Designing a minibinder against archaeal SRP19

The starting design is a 73-residue minibinder that lays two helices against a largely loop-built surface of SRP19, an RNA-binding subunit of the archaeal signal recognition particle.

Target sequence: MKVTLYSQYFNPKNSRRLGRKIPMEAAKKFSDQKLQDILKTLRIDYEIKEGYYPRVPYEKCNIYNIESDLKKGTVIKMIERKL

Starting binder: SEEDAKIAIIKPIVDPIRDKKIAEFYAKKAAEAGAGPGKGKDDDSDDEIADELDEALLPVVEKVKPIVEAILS

Here is the predicted structure of the unmutated complex.
């Protein structure tokens, strides 16, 4: 099952209204390298491409296409806990 | 910064288009809620609505993308 994650979900510069899905405190610790390390630790296969998040279309971001049977919200929560 | 200045030019163009679409999306949801069964408030429902909104905004992204790329290039 495919789950799409935008790096903008974790961007501390964005408000929740603009798509941030984790608390500011956790978002400040985010990097693309940390996210990749977390996904590898969780043994989740992923691919990265560049793109745009619809709510913030004037900034390029990374799009993670991941393979998981977990709901997107669950995956995001697991990432947050490991940041 | 140079990126911040370019974004300041882009935002007045993009924000009205995006916000109008967001307003239209939630107006449809409110109409459905008023006509349908009572809405349950749970965290999964809010996340699903947020994803549905992002999907509805994809055509807006396609429309504004050439403008954004032209200004940022």
């Amino acid at each position: 099952m495919k789950v799409t994650l935008y790096s903008q979900y974790f961007n501390p510069k964005n408000s929740r209204r603009l798509g941030r899905k984790i608390p500011m405190e956790a978002a400040k610790k985010f990097s693309d390298q940390k996210l990749q390390d977390i996904l590898k630790t969780l043994r989740i296969d992923y691919e990265i491409k560049e793109g745009y998040y619809p709510r913030v279309p004037y900034e390029k971001c990374n799009i993670y296409n991941i393979e998981s049977d977990l709901k997107k919200g669950t995956v995001i929560k697991m990432i947050e806990r490991k940041l | 910064s140079e990126e911040d200045a370019k974004i300041a030019i882009i935002k007045p163009i993009v924000d009205p288009i995006r916000d109008k679409k967001i307003a239209e999306f939630y107006a449809k949801k409110a109409a459905e809620a008023g006509a349908g069964p009572g809405k349950g408030k749970d965290d999964d429902s809010d996340d699903e609505i947020a994803d549905e909104l992002d999907e509805a905004l994809l055509p807006v992204v396609e429309k504004v993308k050439p403008i954004v790329e032209a200004i940022l290039s």

On binder helix 1, I7, I10, K11 and V14 gather around target Y58, and R18 hydrogen-bonds to the backbone of target R55. On helix 2, D51 pairs with target K21 and K72, while D54 engages target Y53 and R55. Further along, binder L57, V61, V64, K65 and V68 lie against target Y52, P54, P57 and Y58. All structures and binding outcomes here are computed predictions, not measurements.

The first candidate makes the replacement E69->S in binder helix 2, and predicted binding is essentially unchanged. The glutamate only grazes target Y52, and serine finds no steady partner, so there appears to be little to lose. Nearby contacts shift, but the starting design remains the current lead.

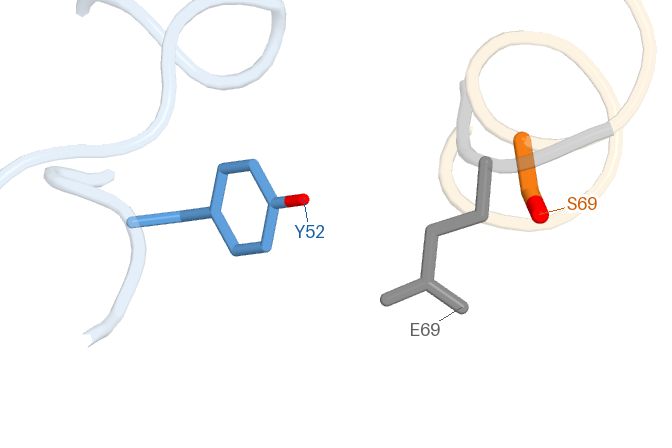
E69->S beside target Y52, with the old side chain in gray, the new one in orange and target residues in blue. Throughout, dashed lines are the polar contacts of just the one model drawn; only those that persist from model to model count as bonds in the text.

With R18->K in helix 1 and D54->Q and L57->A in helix 2, predicted affinity decreases. In the lead, these binder residues hold target Y53, P54 and R55 through hydrogen bonds, a salt bridge and packing. The candidate cannot be placed reliably on the target, so its contacts are unknown and no single replacement can be blamed.

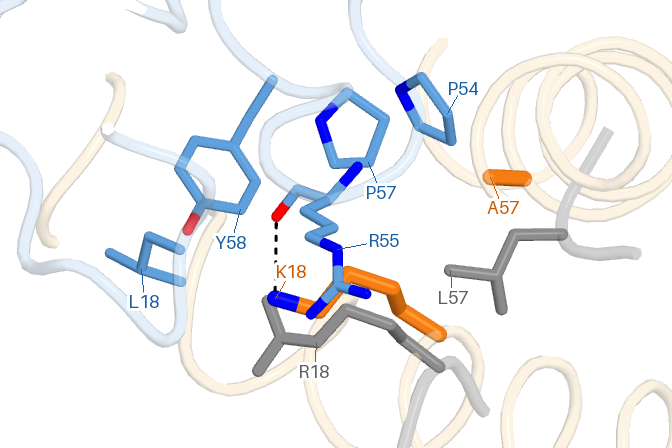
R18->K and L57->A with target L18, P54, R55, P57 and Y58.

E3->R, near the start of helix 1, improves predicted binding. The glutamate has no steady partner, whereas arginine forms a salt bridge with target E59. Reversing the charge next to an acidic target residue plausibly adds an attraction at the edge of the site. This candidate becomes the current lead.

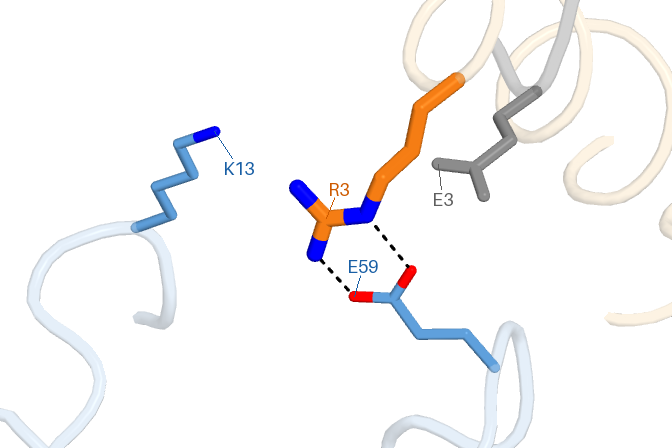
E3->R with target K13 and E59.

I22->E, also in helix 1, is predicted to stabilize the complex. Neither side chain makes a steady contact with the target, so the contacts do not explain the gain. The current lead now carries R3 and E22.

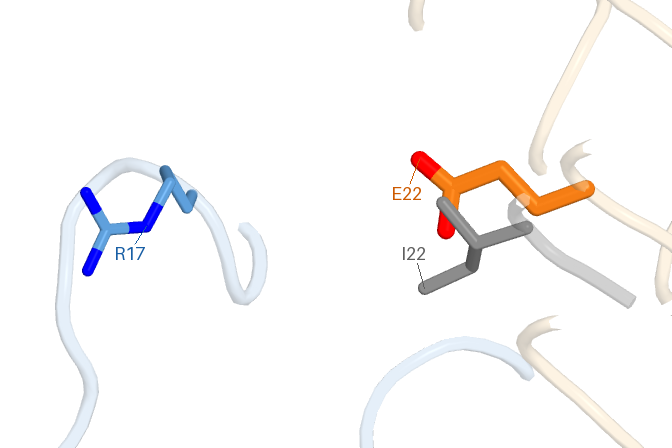
I22->E with target R17.

For I7->A in helix 1, predicted affinity decreases sharply. Isoleucine rests against target Y58, and alanine has no lasting contact. The hydrogen bonds from binder D15 to target Y58 and from the binder A50 backbone to target R55 also disappear. This suggests that nonpolar bulk at position 7 helps seat the wider interface, and I7 stays.

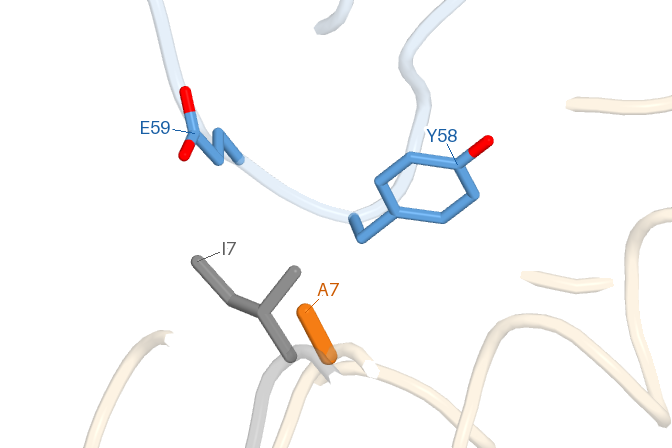
I7->A with target Y58 and E59.

The next candidate combines E22->I in helix 1 with D43->S and A50->M in helix 2, and predicted binding is about the same. Positions 22 and 43 have no steady target contact before or after. At position 50, a backbone hydrogen bond to target R55 gives way to methionine packing against that residue. The effects may be small or may cancel, and none of these replacements is kept.

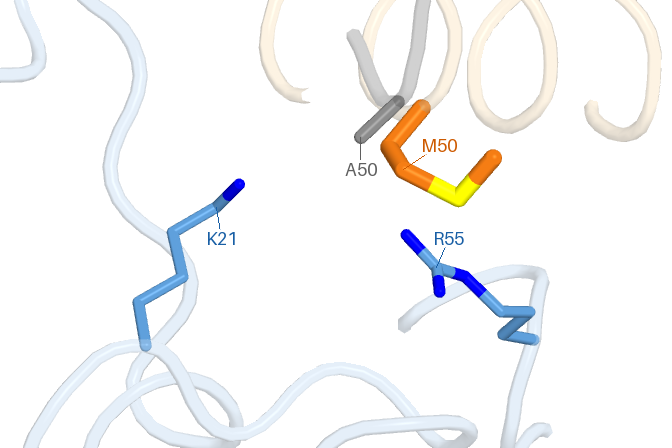
A50->M with target K21 and R55.

I7->F reduces predicted binding. Phenylalanine keeps the helix 1 contact with target Y58 and also reaches target E59. However, binder L72 loses its contact with that glutamate, and binder R3 ends up near the like charge of target K13. Taken with the alanine result, this suggests that the position suits a medium-sized aliphatic side chain, so the lead retains isoleucine.

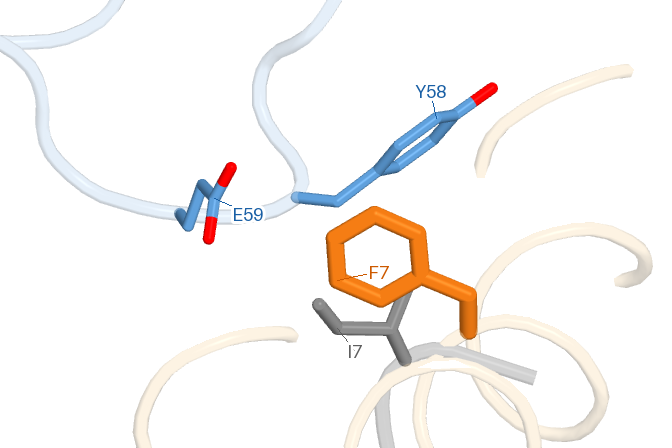
I7->F with target Y58 and E59.

Together, V61->L, V64->W and E69->V in helix 2 are predicted to destabilize the complex strongly. Leucine adds target P57 to the valine's contacts with Y52 and P54, and tryptophan stays on target P57. At position 69, a hydrogen bond to target Y52, present in the current lead, becomes nonpolar packing. Crowding or the lost hydrogen bond could be responsible, but this candidate cannot separate them and is set aside.

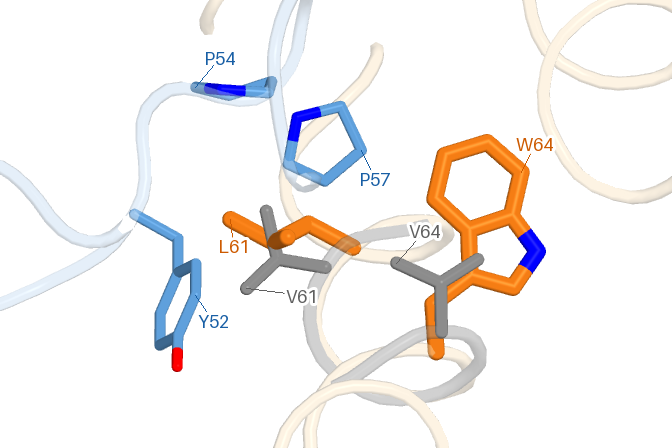
V61->L and V64->W with target Y52, P54 and P57.

Predicted binding is greatly reduced by R18->L in helix 1. In the lead, the arginine lies along target R55 and hydrogen-bonds to both its backbone and target Y58. Leucine only packs against target P57, and several contacts on helix 2 are lost as well. Arginine's reach and hydrogen-bond donors probably anchor this loop in a way a short hydrocarbon cannot, and R18 stays.

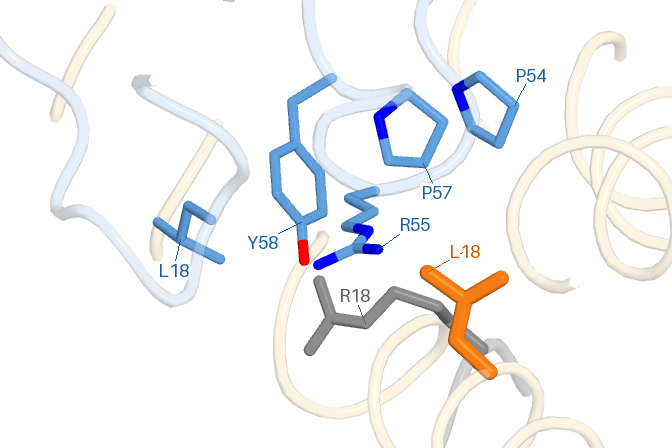
R18->L with target L18, P54, R55, P57 and Y58.

With K65->W in helix 2, predicted affinity decreases steeply. The lysine lies against target Y52, where its flexible chain can adapt to the ring. A rigid indole may not fit, but the modelled placement of this candidate is too uncertain to show what happens. The lead keeps K65.

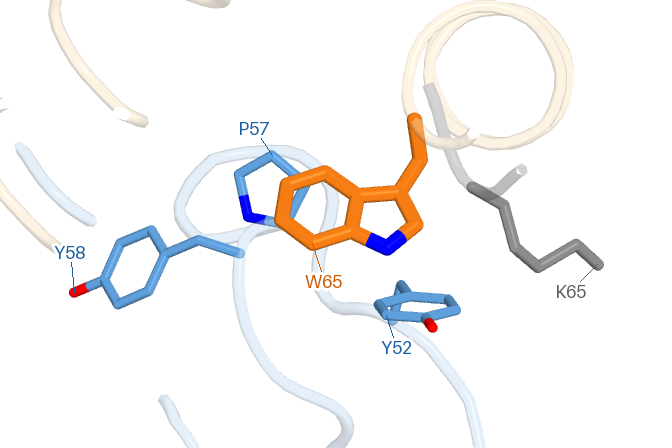
K65->W with target Y52, P57 and Y58.

V61->Y, on the same helix, is predicted to destabilize the complex markedly. Tyrosine keeps the valine's contacts with target Y52 and P54 and adds P57. Meanwhile, binder D15 and R18 lose their hydrogen bonds to target Y58, and binder L57 leaves target P54. The large ring seems to gain local contact by displacing the rest of the interface, so it is not adopted.

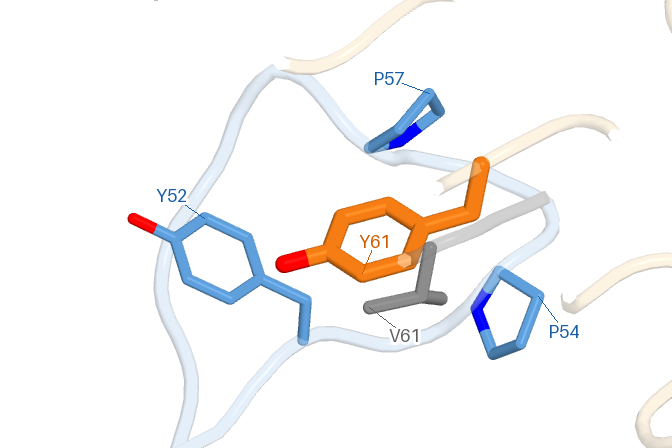
V61->Y with target Y52, P54 and P57.

When K21->A and E22->I in helix 1 are combined with K63->Q in helix 2, predicted affinity increases. Binder positions 21 and 63 have no steady target contact in either form, and the restored I22 only brushes target R17. Elsewhere, binder R18 gains packing against target L18, while binder L58 loses target P54. Removing two lysines might ease repulsion from this basic target, but no replacement is isolated and the contacts give no clear cause. This becomes the current lead, carrying R3, A21 and Q63, with isoleucine back at 22.

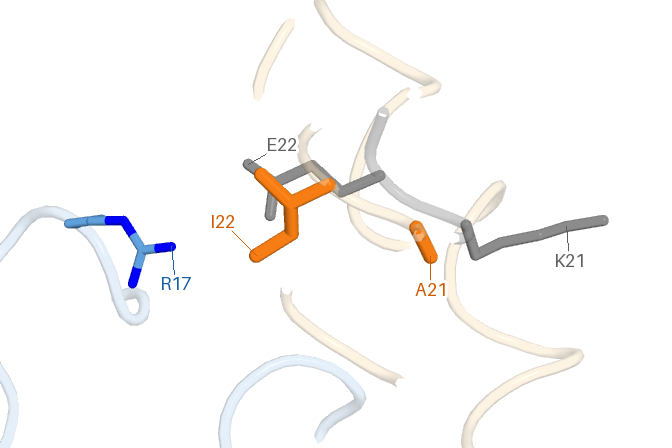
E22->I and K21->A with target R17.

D15->N in helix 1, with D47->G and A50->N in helix 2, greatly reduces predicted binding. Binder D15 hydrogen-bonds to and packs against target Y58, which asparagine scarcely reaches. Position 47 makes only glancing contacts either way, and position 50 loses its backbone hydrogen bond to target R55. Binder E48 and I49 find new partners while the salt bridge from binder R3 to target E59 breaks, suggesting a shift in how the binder sits. The cause cannot be assigned to one replacement, and the lead stands.

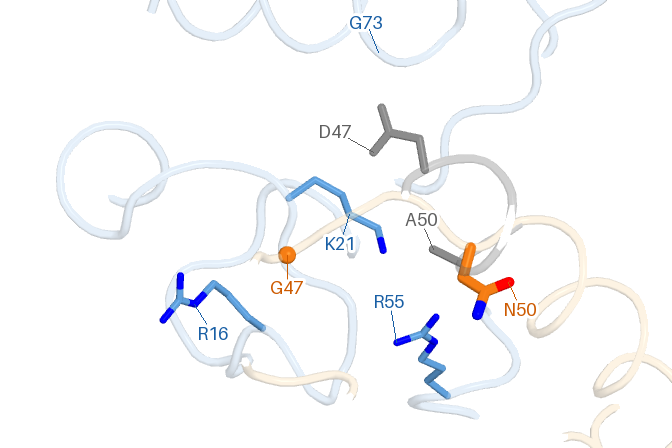
A50->N and D47->G with target R16, K21, R55 and G73.

V61->L on its own leaves predicted binding effectively unchanged. Leucine covers target Y52 and P54 as valine does, so helix 2 seems to have room here for a slightly larger aliphatic group, though not for tyrosine. The earlier loss with V64->W and E69->V therefore more likely involves those replacements, although that candidate came from a different lead. Valine is retained.

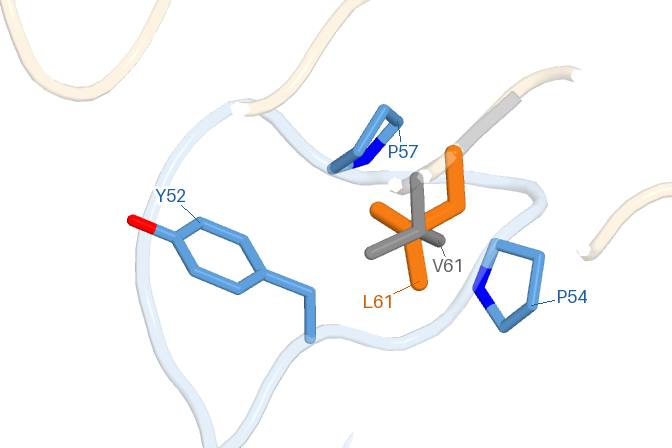
V61->L with target Y52, P54 and P57.

A candidate with R3->Y in helix 1 and A50->L and K65->L in helix 2 shows a large decrease in predicted affinity. Tyrosine gives up the salt bridge to target E59 and makes only marginal contact. L50 keeps the backbone hydrogen bond to target R55 and adds packing, and L65 still meets target Y52, but binder D15 loses target Y58. The missing salt bridge is a plausible contributor, given the earlier gain from R3, though it is not tested alone here. The lead is unchanged.

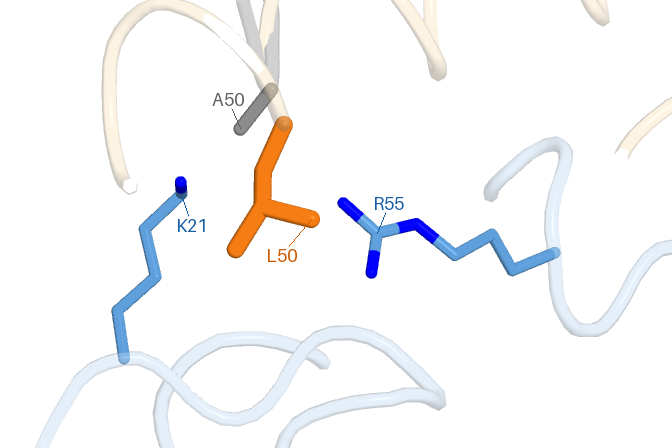
A50->L with target K21 and R55.

D54->N in helix 2 is predicted to destabilize the complex severely. The aspartate hydrogen-bonds to and packs against target Y53 and forms a salt bridge with target R55, whereas asparagine only rests on target P54. Because the two side chains are nearly the same size, the result points to a need for the charged carboxylate. D54 stays.

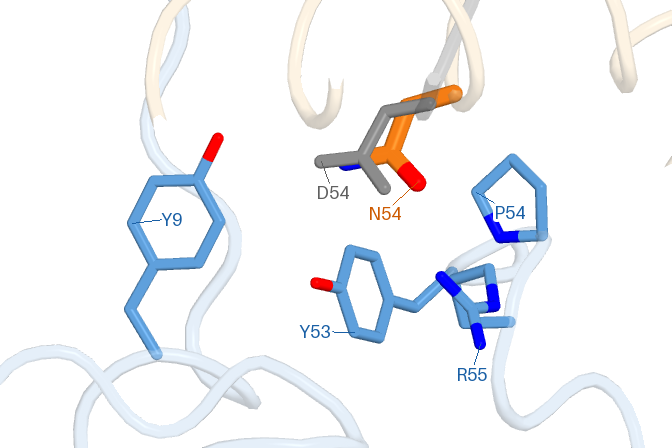
D54->N with target Y9, Y53, P54 and R55.

For D51->Q, a turn earlier on helix 2, predicted binding is much reduced. The aspartate packs against target K72 and forms a salt bridge with it, while the longer, neutral glutamine makes only slight contact. The salt bridge between binder D19 and target R17 is also lost. An acidic group probably helps hold the binder against this basic patch, and D51 is kept.

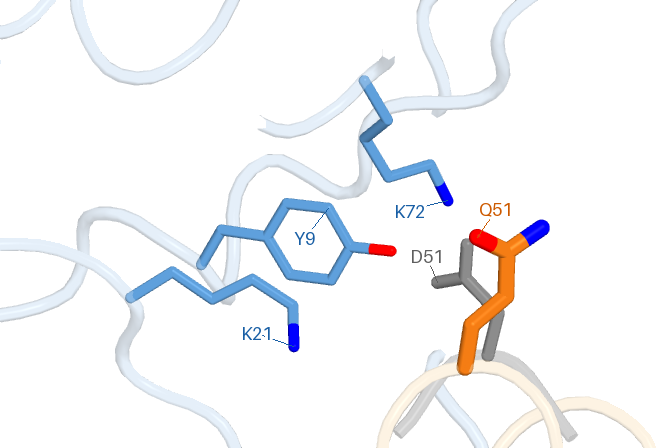
D51->Q with target Y9, K21 and K72.

The best design overall is the lead carrying E3->R, K21->A and K63->Q. Its predicted binding is greatly improved over the start, and its interface is modelled with confidence.

Final binder: SERDAKIAIIKPIVDPIRDKAIAEFYAKKAAEAGAGPGKGKDDDSDDEIADELDEALLPVVEQVKPIVEAILS

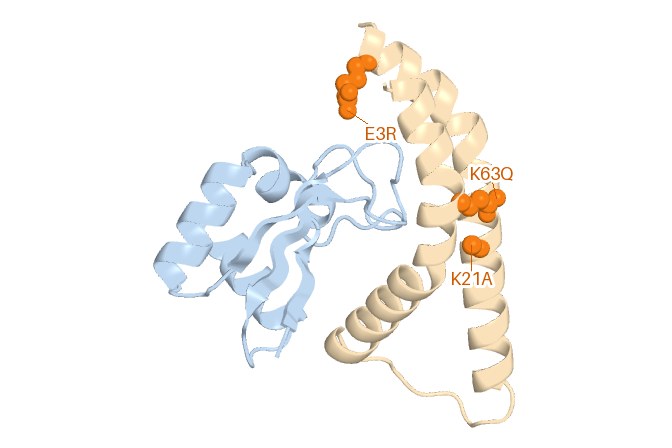
The whole final complex, with the target in pale blue, the binder in pale orange and side chains that differ from the start as orange spheres.

The predictions favor a binder that wraps the target loop from Y52 to E59 with closely fitted packing and well-placed charges. On helix 1, they favor arginine at 3 for target E59, isoleucine at 7 against target Y58, and arginine at 18 to hydrogen-bond with the target R55 backbone and Y58. Binder I10, K11, V14 and D15 complete the surface around that tyrosine, though none is tested alone. On helix 2, they favor aspartate at 51 for target K72 and at 54 for target Y53 and R55. Valine or leucine suits binder position 61, and lysine at 65 fares far better than tryptophan beside target Y52.

The changes to avoid, by these predictions, are neutralizing D51 or D54, making position 18 hydrophobic, shrinking I7, and putting aromatic rings at 7, 61 or 65. Extra local contact does not reliably raise predicted affinity, especially when it disturbs the polar anchors. Binder positions 21, 22 and 63, outside the main contact surface, are worth varying, although the gains predicted there have no clear structural explanation.